Design review of a nanobody against a Kordiimonas cysteine hydrolase family protein

The target was a cysteine hydrolase family protein from Kordiimonas, or possibly one domain of it. Its site spanned a strand with accessible backbone, two glutamates, and neighbouring loops and helices.

Target sequence: MEIALLIIDVQKAMDHPKWGERNNPGAEEVMKRMLDRARSENWPVFHIQDCSSDPSSPYRAGQPLHDFKDEVKPTGGETIIQKTTGNAFYETELDTVLKAKQISKLVVMGVHTQHCVRATVEAAIENGYETSVLADAVVATAMNGMSADNVQEQILTKFEEMNVKINYLSDFII

Starting nanobody: QVQLQESGGGLVQPGGSLRLSCAASGTIISENNMGWYRQAPGKERELVASILIDGFTVYAESVEGRFTISRDNVKNTLYLQMNSLKPEDTAMYYCRDGIYNSWGQGTQVTVSS

Modelled complex:
Amino acid sequence: MEIALLIIDVQKAMDHPKWGERNNPGAEEVMKRMLDRARSENWPVFHIQDCSSDPSSPYRAGQPLHDFKDEVKPTGGETIIQKTTGNAFYETELDTVLKAKQISKLVVMGVHTQHCVRATVEAAIENGYETSVLADAVVATAMNGMSADNVQEQILTKFEEMNVKINYLSDFII
Amino acid sequence: QVQLQESGGGLVQPGGSLRLSCAASGTIISENNMGWYRQAPGKERELVASILIDGFTVYAESVEGRFTISRDNVKNTLYLQMNSLKPEDTAMYYCRDGIYNSWGQGTQVTVSS
């Protein structure tokens, strides 16, 4: 019964100006430190790579913005899962690989809290995974007249209502 | 423009074997997660087997021990060896390229007595 780190869509594309205002300006450093910790504890690490079918998206394959950000660059032995929707479980290998590796608990970080993170967390719960979200390592954007911080708070509250545990880097760094 | 062409489907009796092939162009299969999915009438498309970038293979529980996924990186071709076929394996089988989300046209596998 193992715990895995799930890193959602932390690609150079997330820095593209089209996304607008974001929260958590220190999130990438938190992601790096959490990843370092997970590696030191020999947790399985899953990198979710968004591969948009929209030819105008910075998340489309075949150009530099599709690459992982340096803070979370995958290493050998870590799993890359490629997705085209907000839900990393939908028509991907994620559930099958997690089960093959006997993983029952996920710690989630990445982008964007209100989109791909939310959709993937909801699917993780539906598929029976004990799920926690690293609040200082998920990034929201402003939307619907709400600031990025307010969007983040709203989504994290929804996660708590679903029995998703809200963690911080300080819960893992001793 | 990624193109995936499946072949090798057909009608077989229960207990029989088939080998599916997926010839790929416009993508390098060793740089992608490459998978076989299937869809039976009235059901959702489901993962059958995948070979990940690092060579790790995964199988749906229903086919584990009977099916083997492999790839030939020189021919840029994905394979699925299907042994001990059962009627519930009847479906259209699709090859999928994860990074470009490309799907082949499918090849029909029908297992019937």
């Amino acid at each position: 019964m193992e715990i895995a780190l799930l890193i959602i869509d932390v690609q150079k594309a997330m820095d593209h100006p089209k996304w607008g205002e974001r929260n958590n300006p220190g999130a990438e450093e938190v992601m790096k430190r959490m990843l370092d910790r997970a590696r030191s504890e020999n947790w399985p690490v899953f990198h979710i790579q968004d591969c948009s079918s929209d030819p105008s998206s910075p998340y489309r394959a075949g150009q530099p913005l599709h690459d992982f950000k340096d803070e979370v660059k995958p290493t050998g032995g870590e799993t890359i899962i490629q997705k085209t929707t907000g839900n990393a479980f939908y028509e991907t290998e994620l559930d099958t690989v997690l089960k093959a590796k006997q993983i029952s608990k996920l710690v989630v970080m990445g982008v964007h809290t209100q989109h791909c993170v939310r959709a993937t967390v909801e699917a993780a719960i539906e598929n029976g995974y004990e799920t926690s979200v690293l609040a200082d390592a998920v990034v929201a954007t402003a939307m619907n007249g709400m600031s990025a911080d307010n969007v983040q708070e709203q989504i994290l509250t929804k996660f708590e209502e679903m029995n998703v545990k809200i963690n911080y880097l300080s819960d893992f760094i001793i | 423009q990624v193109q995936l062409q499946e072949s090798g489907g057909g009608l077989v009796q229960p207990g029989g074997s088939l080998r599916l092939s997926c010839a790929a162009s416009g993508t390098i299969i060793s740089e992608n997660n490459m998978g076989w999915y299937r869809q039976a009438p009235g059901k959702e498309r489901e993962l059958v087997a995948s070979i990940l970038i690092d060579g790790f293979t995964v199988y749906a529980e229903s086919v584990e021990g009977r099916f083997t996924i492999s790839r030939d990186n020189v021919k840029n071709t994905l394979y699925l060896q299907m042994n001990s076929l059962k009627p519930e394996d009847t479906a259209m089988y699709y090859c999928r390229d994860g990074i470009y989300n490309s799907w082949g046209q499918g090849t029909q596998v029908t297992v019937s007595s």

Numbering is sequential along each chain and follows no antibody scheme. At the start, binder N33 in CDR1 hydrogen-bonded to the target strand at I80 and Q82. CDR2 covered target E93 and its helix, CDR3 lay against A61, H66, Q82 and T84, and binder Y37, R45, R96 and W103 gathered around target E91. All structures and outcomes here were computed, and none was confirmed by experiment.

1. Our calculations indicated that N101P, in CDR3, was neutral toward complex formation. Proline gave up the hydrogen bond to target T84 but rested against S53 and T84. Binder R96 picked up a bond to T84 and took over from R45 in the salt bridge with target E91, which may have offset the losses. The starting design remained the running best.

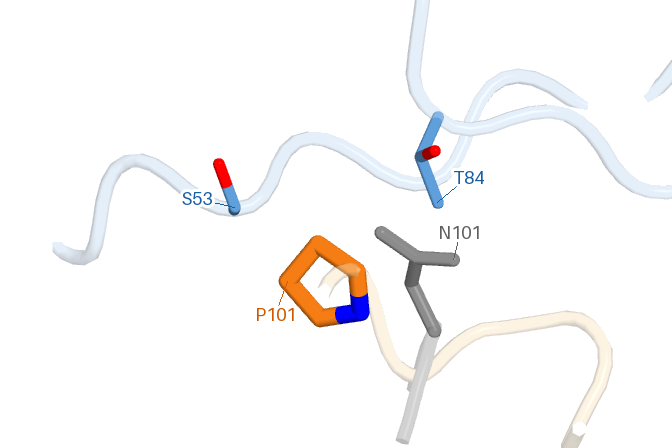
N101P beside target S53 and T84, with the old side chain gray, the new one orange and target residues blue. These views use one predicted model apiece and draw its polar contacts as dashes; the text goes by what most predictions agree on, which may be fewer bonds.

2. Introduced into this binder, F56L+G98V was a neutral change for predicted binding and was not kept. In CDR2, leucine lost the contact that phenylalanine had made with target K101. In CDR3, valine settled against target Q82 and K83, while binder I99 lost its backbone bond to Q82. Gains and losses plausibly cancelled.

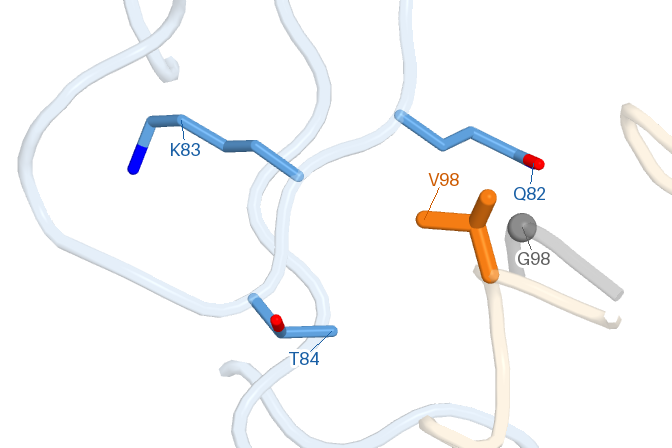
G98V with target Q82, K83 and T84.

3. When G98S+I99Y was applied, contact with the target was predicted to strengthen. Serine, like glycine, only grazed the surface. Tyrosine kept the isoleucine's contacts with target A61, H66 and Q82 and added hydrogen bonds to H66 and the G62 backbone. A ring tipped with a hydroxyl seemed to suit this partly polar patch, although this trial alone could not separate the two CDR3 replacements. Both were carried forward.

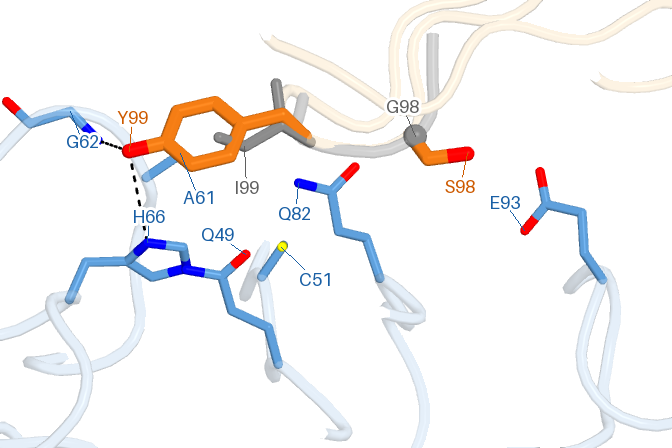
G98S+I99Y with target C51, A61, G62, H66, Q82 and E93.

4. Once I53T+D54N was introduced in CDR2, the modelled interaction strengthened, and the pair joined the running best. Threonine gave up most of the packing against target I80. Aspartate had only brushed target E78, whereas asparagine hydrogen-bonded to the backbone of G77 and E78. Exchanging a negative charge near a glutamate for a hydrogen-bond donor was a plausible benefit, but neither replacement was tested alone.

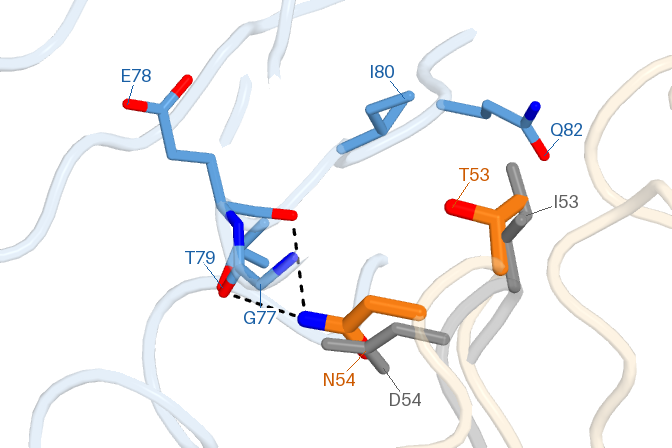
I53T+D54N with target G77, E78, T79, I80 and Q82.

5. Our calculations indicated that S50L+V58D, in CDR2, strongly disfavored complex formation, and it was dropped. Leucine could not reproduce the serine's hydrogen bond to target E93. Valine had touched target E93, T96 and V97, while aspartate reached only T96. Binder Y37 also lost its hold on target E91, suggesting that the disturbance spread to the framework.

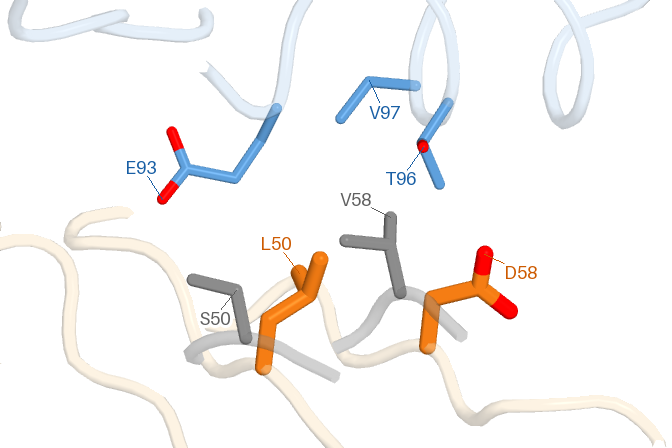
S50L+V58D with target E93, T96 and V97.

6. Introduced into CDR2, S50D+Y59D was a large setback for predicted binding and was discarded. Position 59 stayed marginal to target T96 with either residue. At position 50, a hydroxyl bonded to target E93 became a carboxylate close to it. Repulsion between the two acids was a likely cause, though a cost from Y59D could not be excluded.

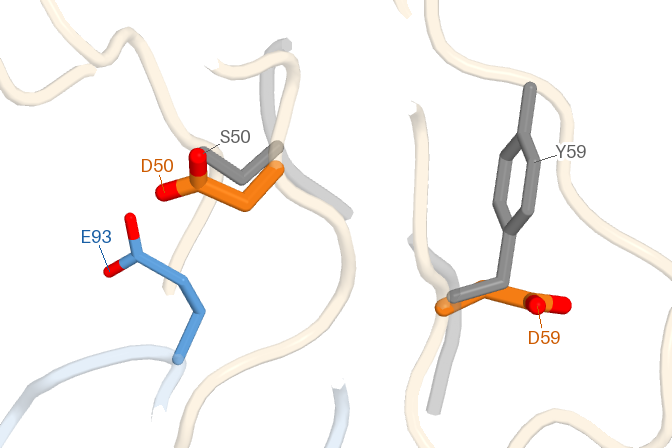
S50D+Y59D with target E93.

7. When Y100F was applied in CDR3, contact with the target was expected to persist unchanged. Either ring lay against target A61, so the hydroxyl appeared to contribute little here. The running best kept its tyrosine.

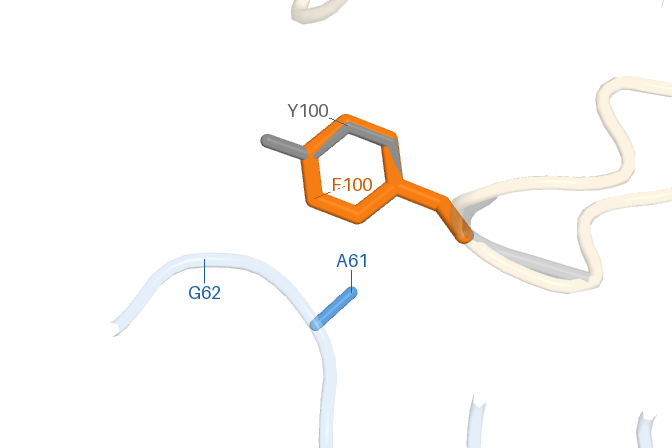
Y100F with target A61 and G62.

8. Once S50K was introduced, the computed interaction weakened sharply, so serine stayed. Lysine formed a salt bridge with target E93 in place of the serine's hydrogen bond, but binder Y37 and R45 lost their bonds to target E91. The longer side chain probably could not fit without shifting the framework, a cost that complementary charge did not repay.

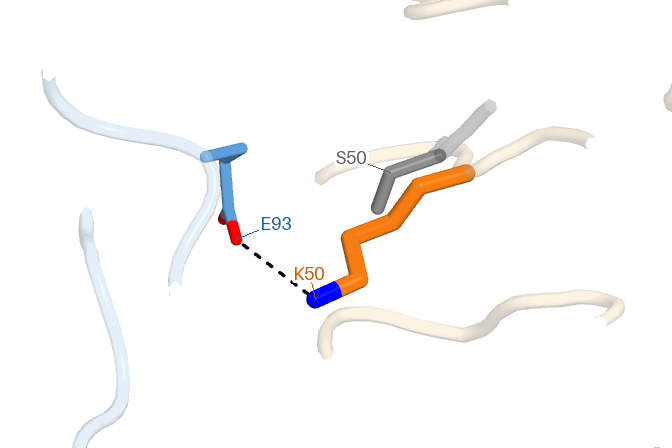
S50K with target E93.

9. Our calculations indicated that N33P+Y100F strongly disfavored complex formation, and it was set aside. The variant could not be placed reliably on the target, so its contacts were unknown. Because Y100F alone had been neutral, suspicion fell on proline, which lacks both the side-chain amide and the backbone NH that asparagine could offer the target strand at I80 and Q82.

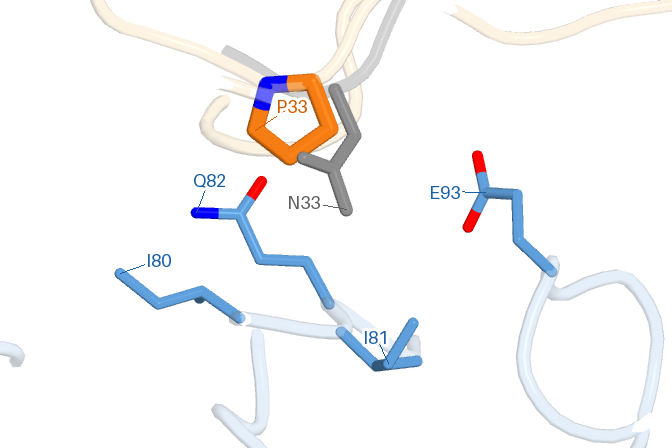
N33P with target I80, I81, Q82 and E93.

10. Introduced into CDR2, L52F+V58I was a setback for predicted binding and was not adopted. Phenylalanine extended the leucine's contact with target E93 to T79, I81 and V97, while isoleucine touched the same residues as valine. Binder N54 moved its backbone partner from target E78 to G76, and binder F56 left target V97. The added bulk may have displaced its neighbours.

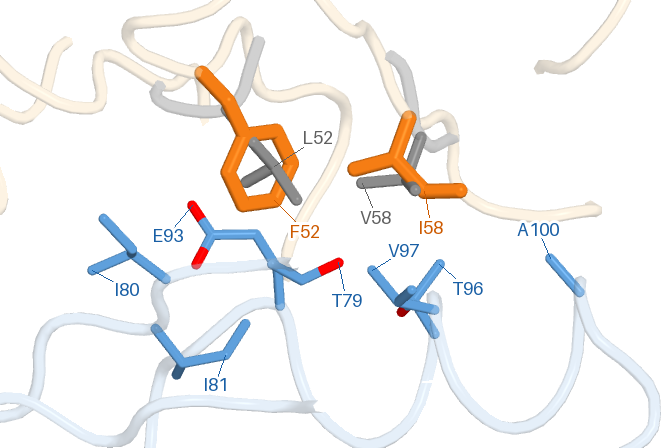
L52F+V58I with target T79, I81, E93, T96 and V97.

11. When L52N+Y99N was applied, contact with the target was predicted to weaken greatly, and the running best stood. No dependable arrangement of the complex emerged. Leucine had rested on target E93 and tyrosine on A61, H66 and Q82. Two small amides presumably could not supply that packing, but the share of each was unresolved.

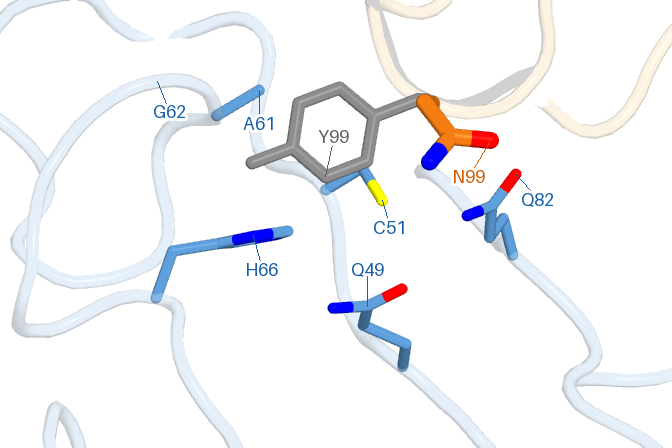
Y99N laid onto the earlier design's pose, with target A61, G62, H66 and Q82.

12. Once N32L was introduced in CDR1, the modelled interaction weakened, and asparagine was retained. It had only skimmed target Q82, and leucine found no lasting contact. Neighbouring binder N33 lost its backbone bond to Q82, so N32 may have helped by shaping the loop.

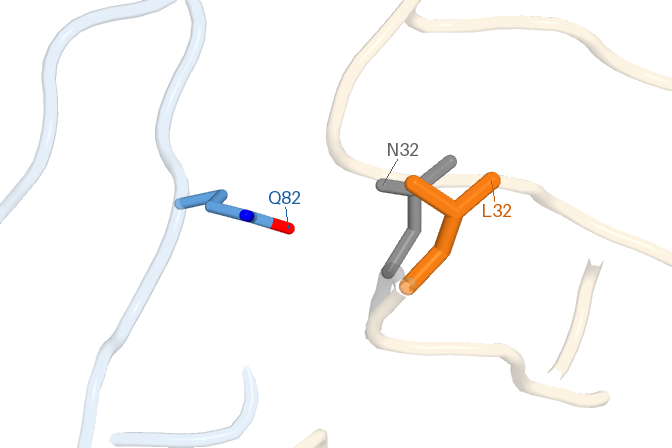
N32L with target Q82.

13. Our calculations indicated that N33Y+Y100L strongly disfavored complex formation, and it went no further. The variant's placement was too uncertain to read contacts from. A bulky ring at position 33 might have disrupted the bonds to target I80 and Q82, though removing the ring that faced target A61 could also have mattered.

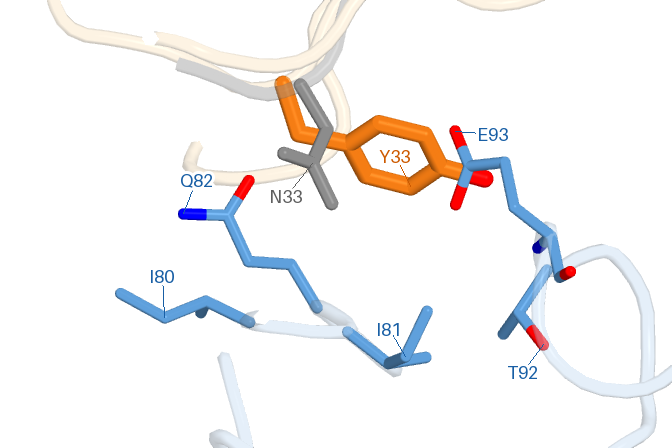
N33Y laid onto the earlier design's pose, with target I80, I81, Q82, T92 and E93.

14. Introduced into this binder, L52E+Y99R was a major setback for predicted binding and was rejected. Glutamate put a negative charge beside target E93, where leucine had packed, and binder S50 lost its bond to that residue. Arginine still met target A61 and Q82 but lacked the tyrosine's bonds to G62 and H66. Either change could have been costly.

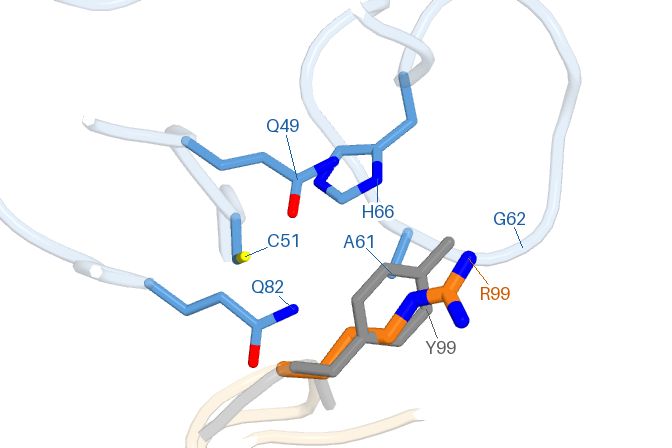
Y99R with target A61, G62, H66 and Q82.

15. When S98G was applied, contact with the target was expected to stay much the same. Neither residue did more than graze target C51 and Q82. This return to the original glycine suggested that I99Y had supplied the gain in trial 3. Serine remained in the running best.

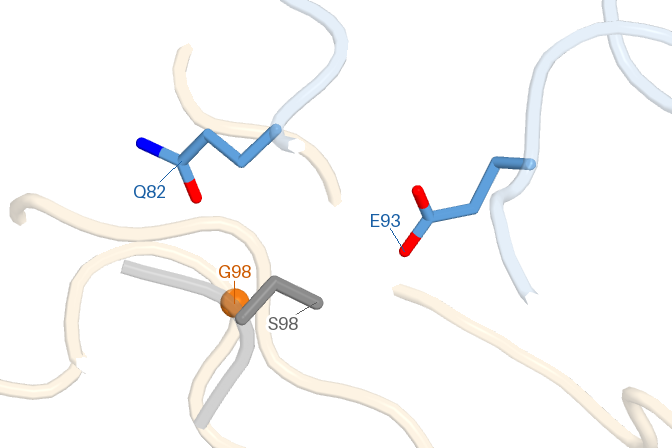
S98G with target Q82 and E93.

16. Once L52M+S98I was introduced, the computed interaction weakened greatly, and neither replacement was kept. Methionine added target T79 and V97 to the leucine's contact with E93. Isoleucine pressed against target Q82, and binder Y99 lost its backbone bond there. Crowding was possible, but the same bond had been lost in the neutral trial 2, so the contacts did not explain the size of the drop.

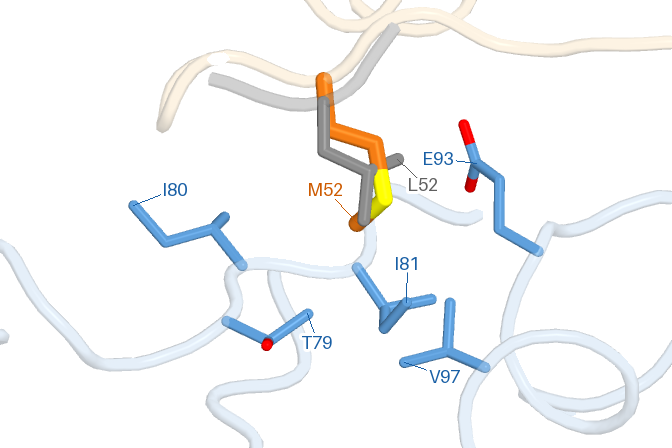
L52M with target T79, I80, I81, E93 and V97.

17. Our calculations indicated that F56M, in CDR2, favored complex formation, and it was carried forward. Phenylalanine in the running best had lain against target V97, whereas methionine reached both V97 and K101. A long, flexible side chain may have followed this helix better than a rigid ring or the shorter leucine of trial 2.

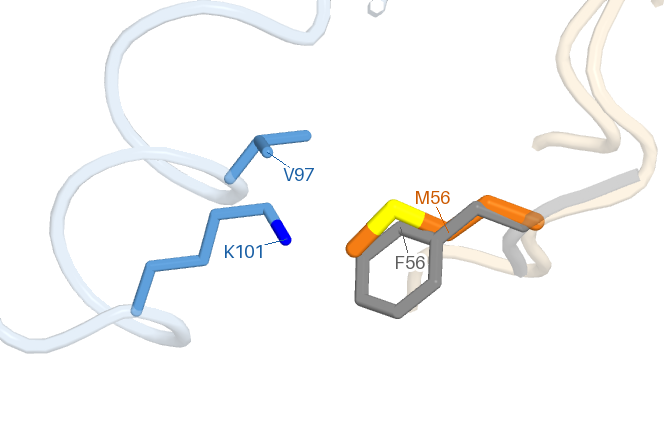
F56M with target V97 and K101.

The best design overall carried I53T+D54N+F56M+G98S+I99Y. It had a confidently modelled interface and was predicted to bind far better than the start.

Final nanobody: QVQLQESGGGLVQPGGSLRLSCAASGTIISENNMGWYRQAPGKERELVASILTNGMTVYAESVEGRFTISRDNVKNTLYLQMNSLKPEDTAMYYCRDSYYNSWGQGTQVTVSS

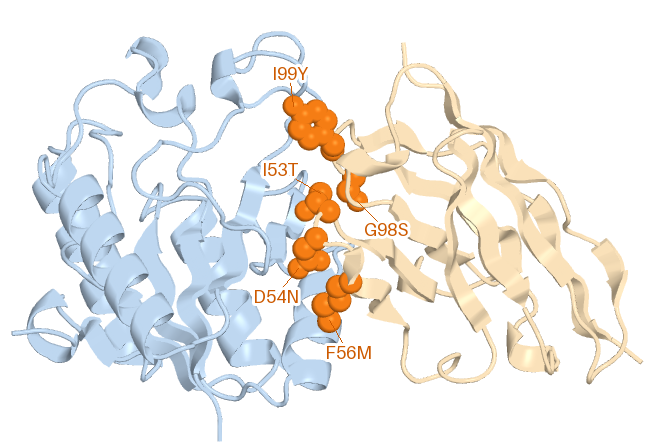
The whole final complex, with the target pale blue, the binder pale orange and side chains that differ from the start as orange spheres.

The predictions favored a binder that hydrogen-bonded to the target's exposed backbone: N33 to target I80, N54 (tested only alongside T53) to E78, and Y99 to G62, with a further bond to H66. Around target E93 and its helix, they favored a small hydroxyl at binder position 50, leucine at 52, methionine at 56 and valine at 58. Binder Y37, R45, R96 and W103 held target E91 and were never varied. Binder position 98 accepted glycine or serine, 100 tyrosine or phenylalanine, and 101 asparagine or proline.

The predictions argued against larger or charged residues at binder position 50 and against leucine at 32. On the evidence of paired replacements only, they also discouraged acids near target E93 and replacing binder N33 or L52. Extra packing or a new salt bridge tended not to improve predicted binding when existing hydrogen bonds were lost with it.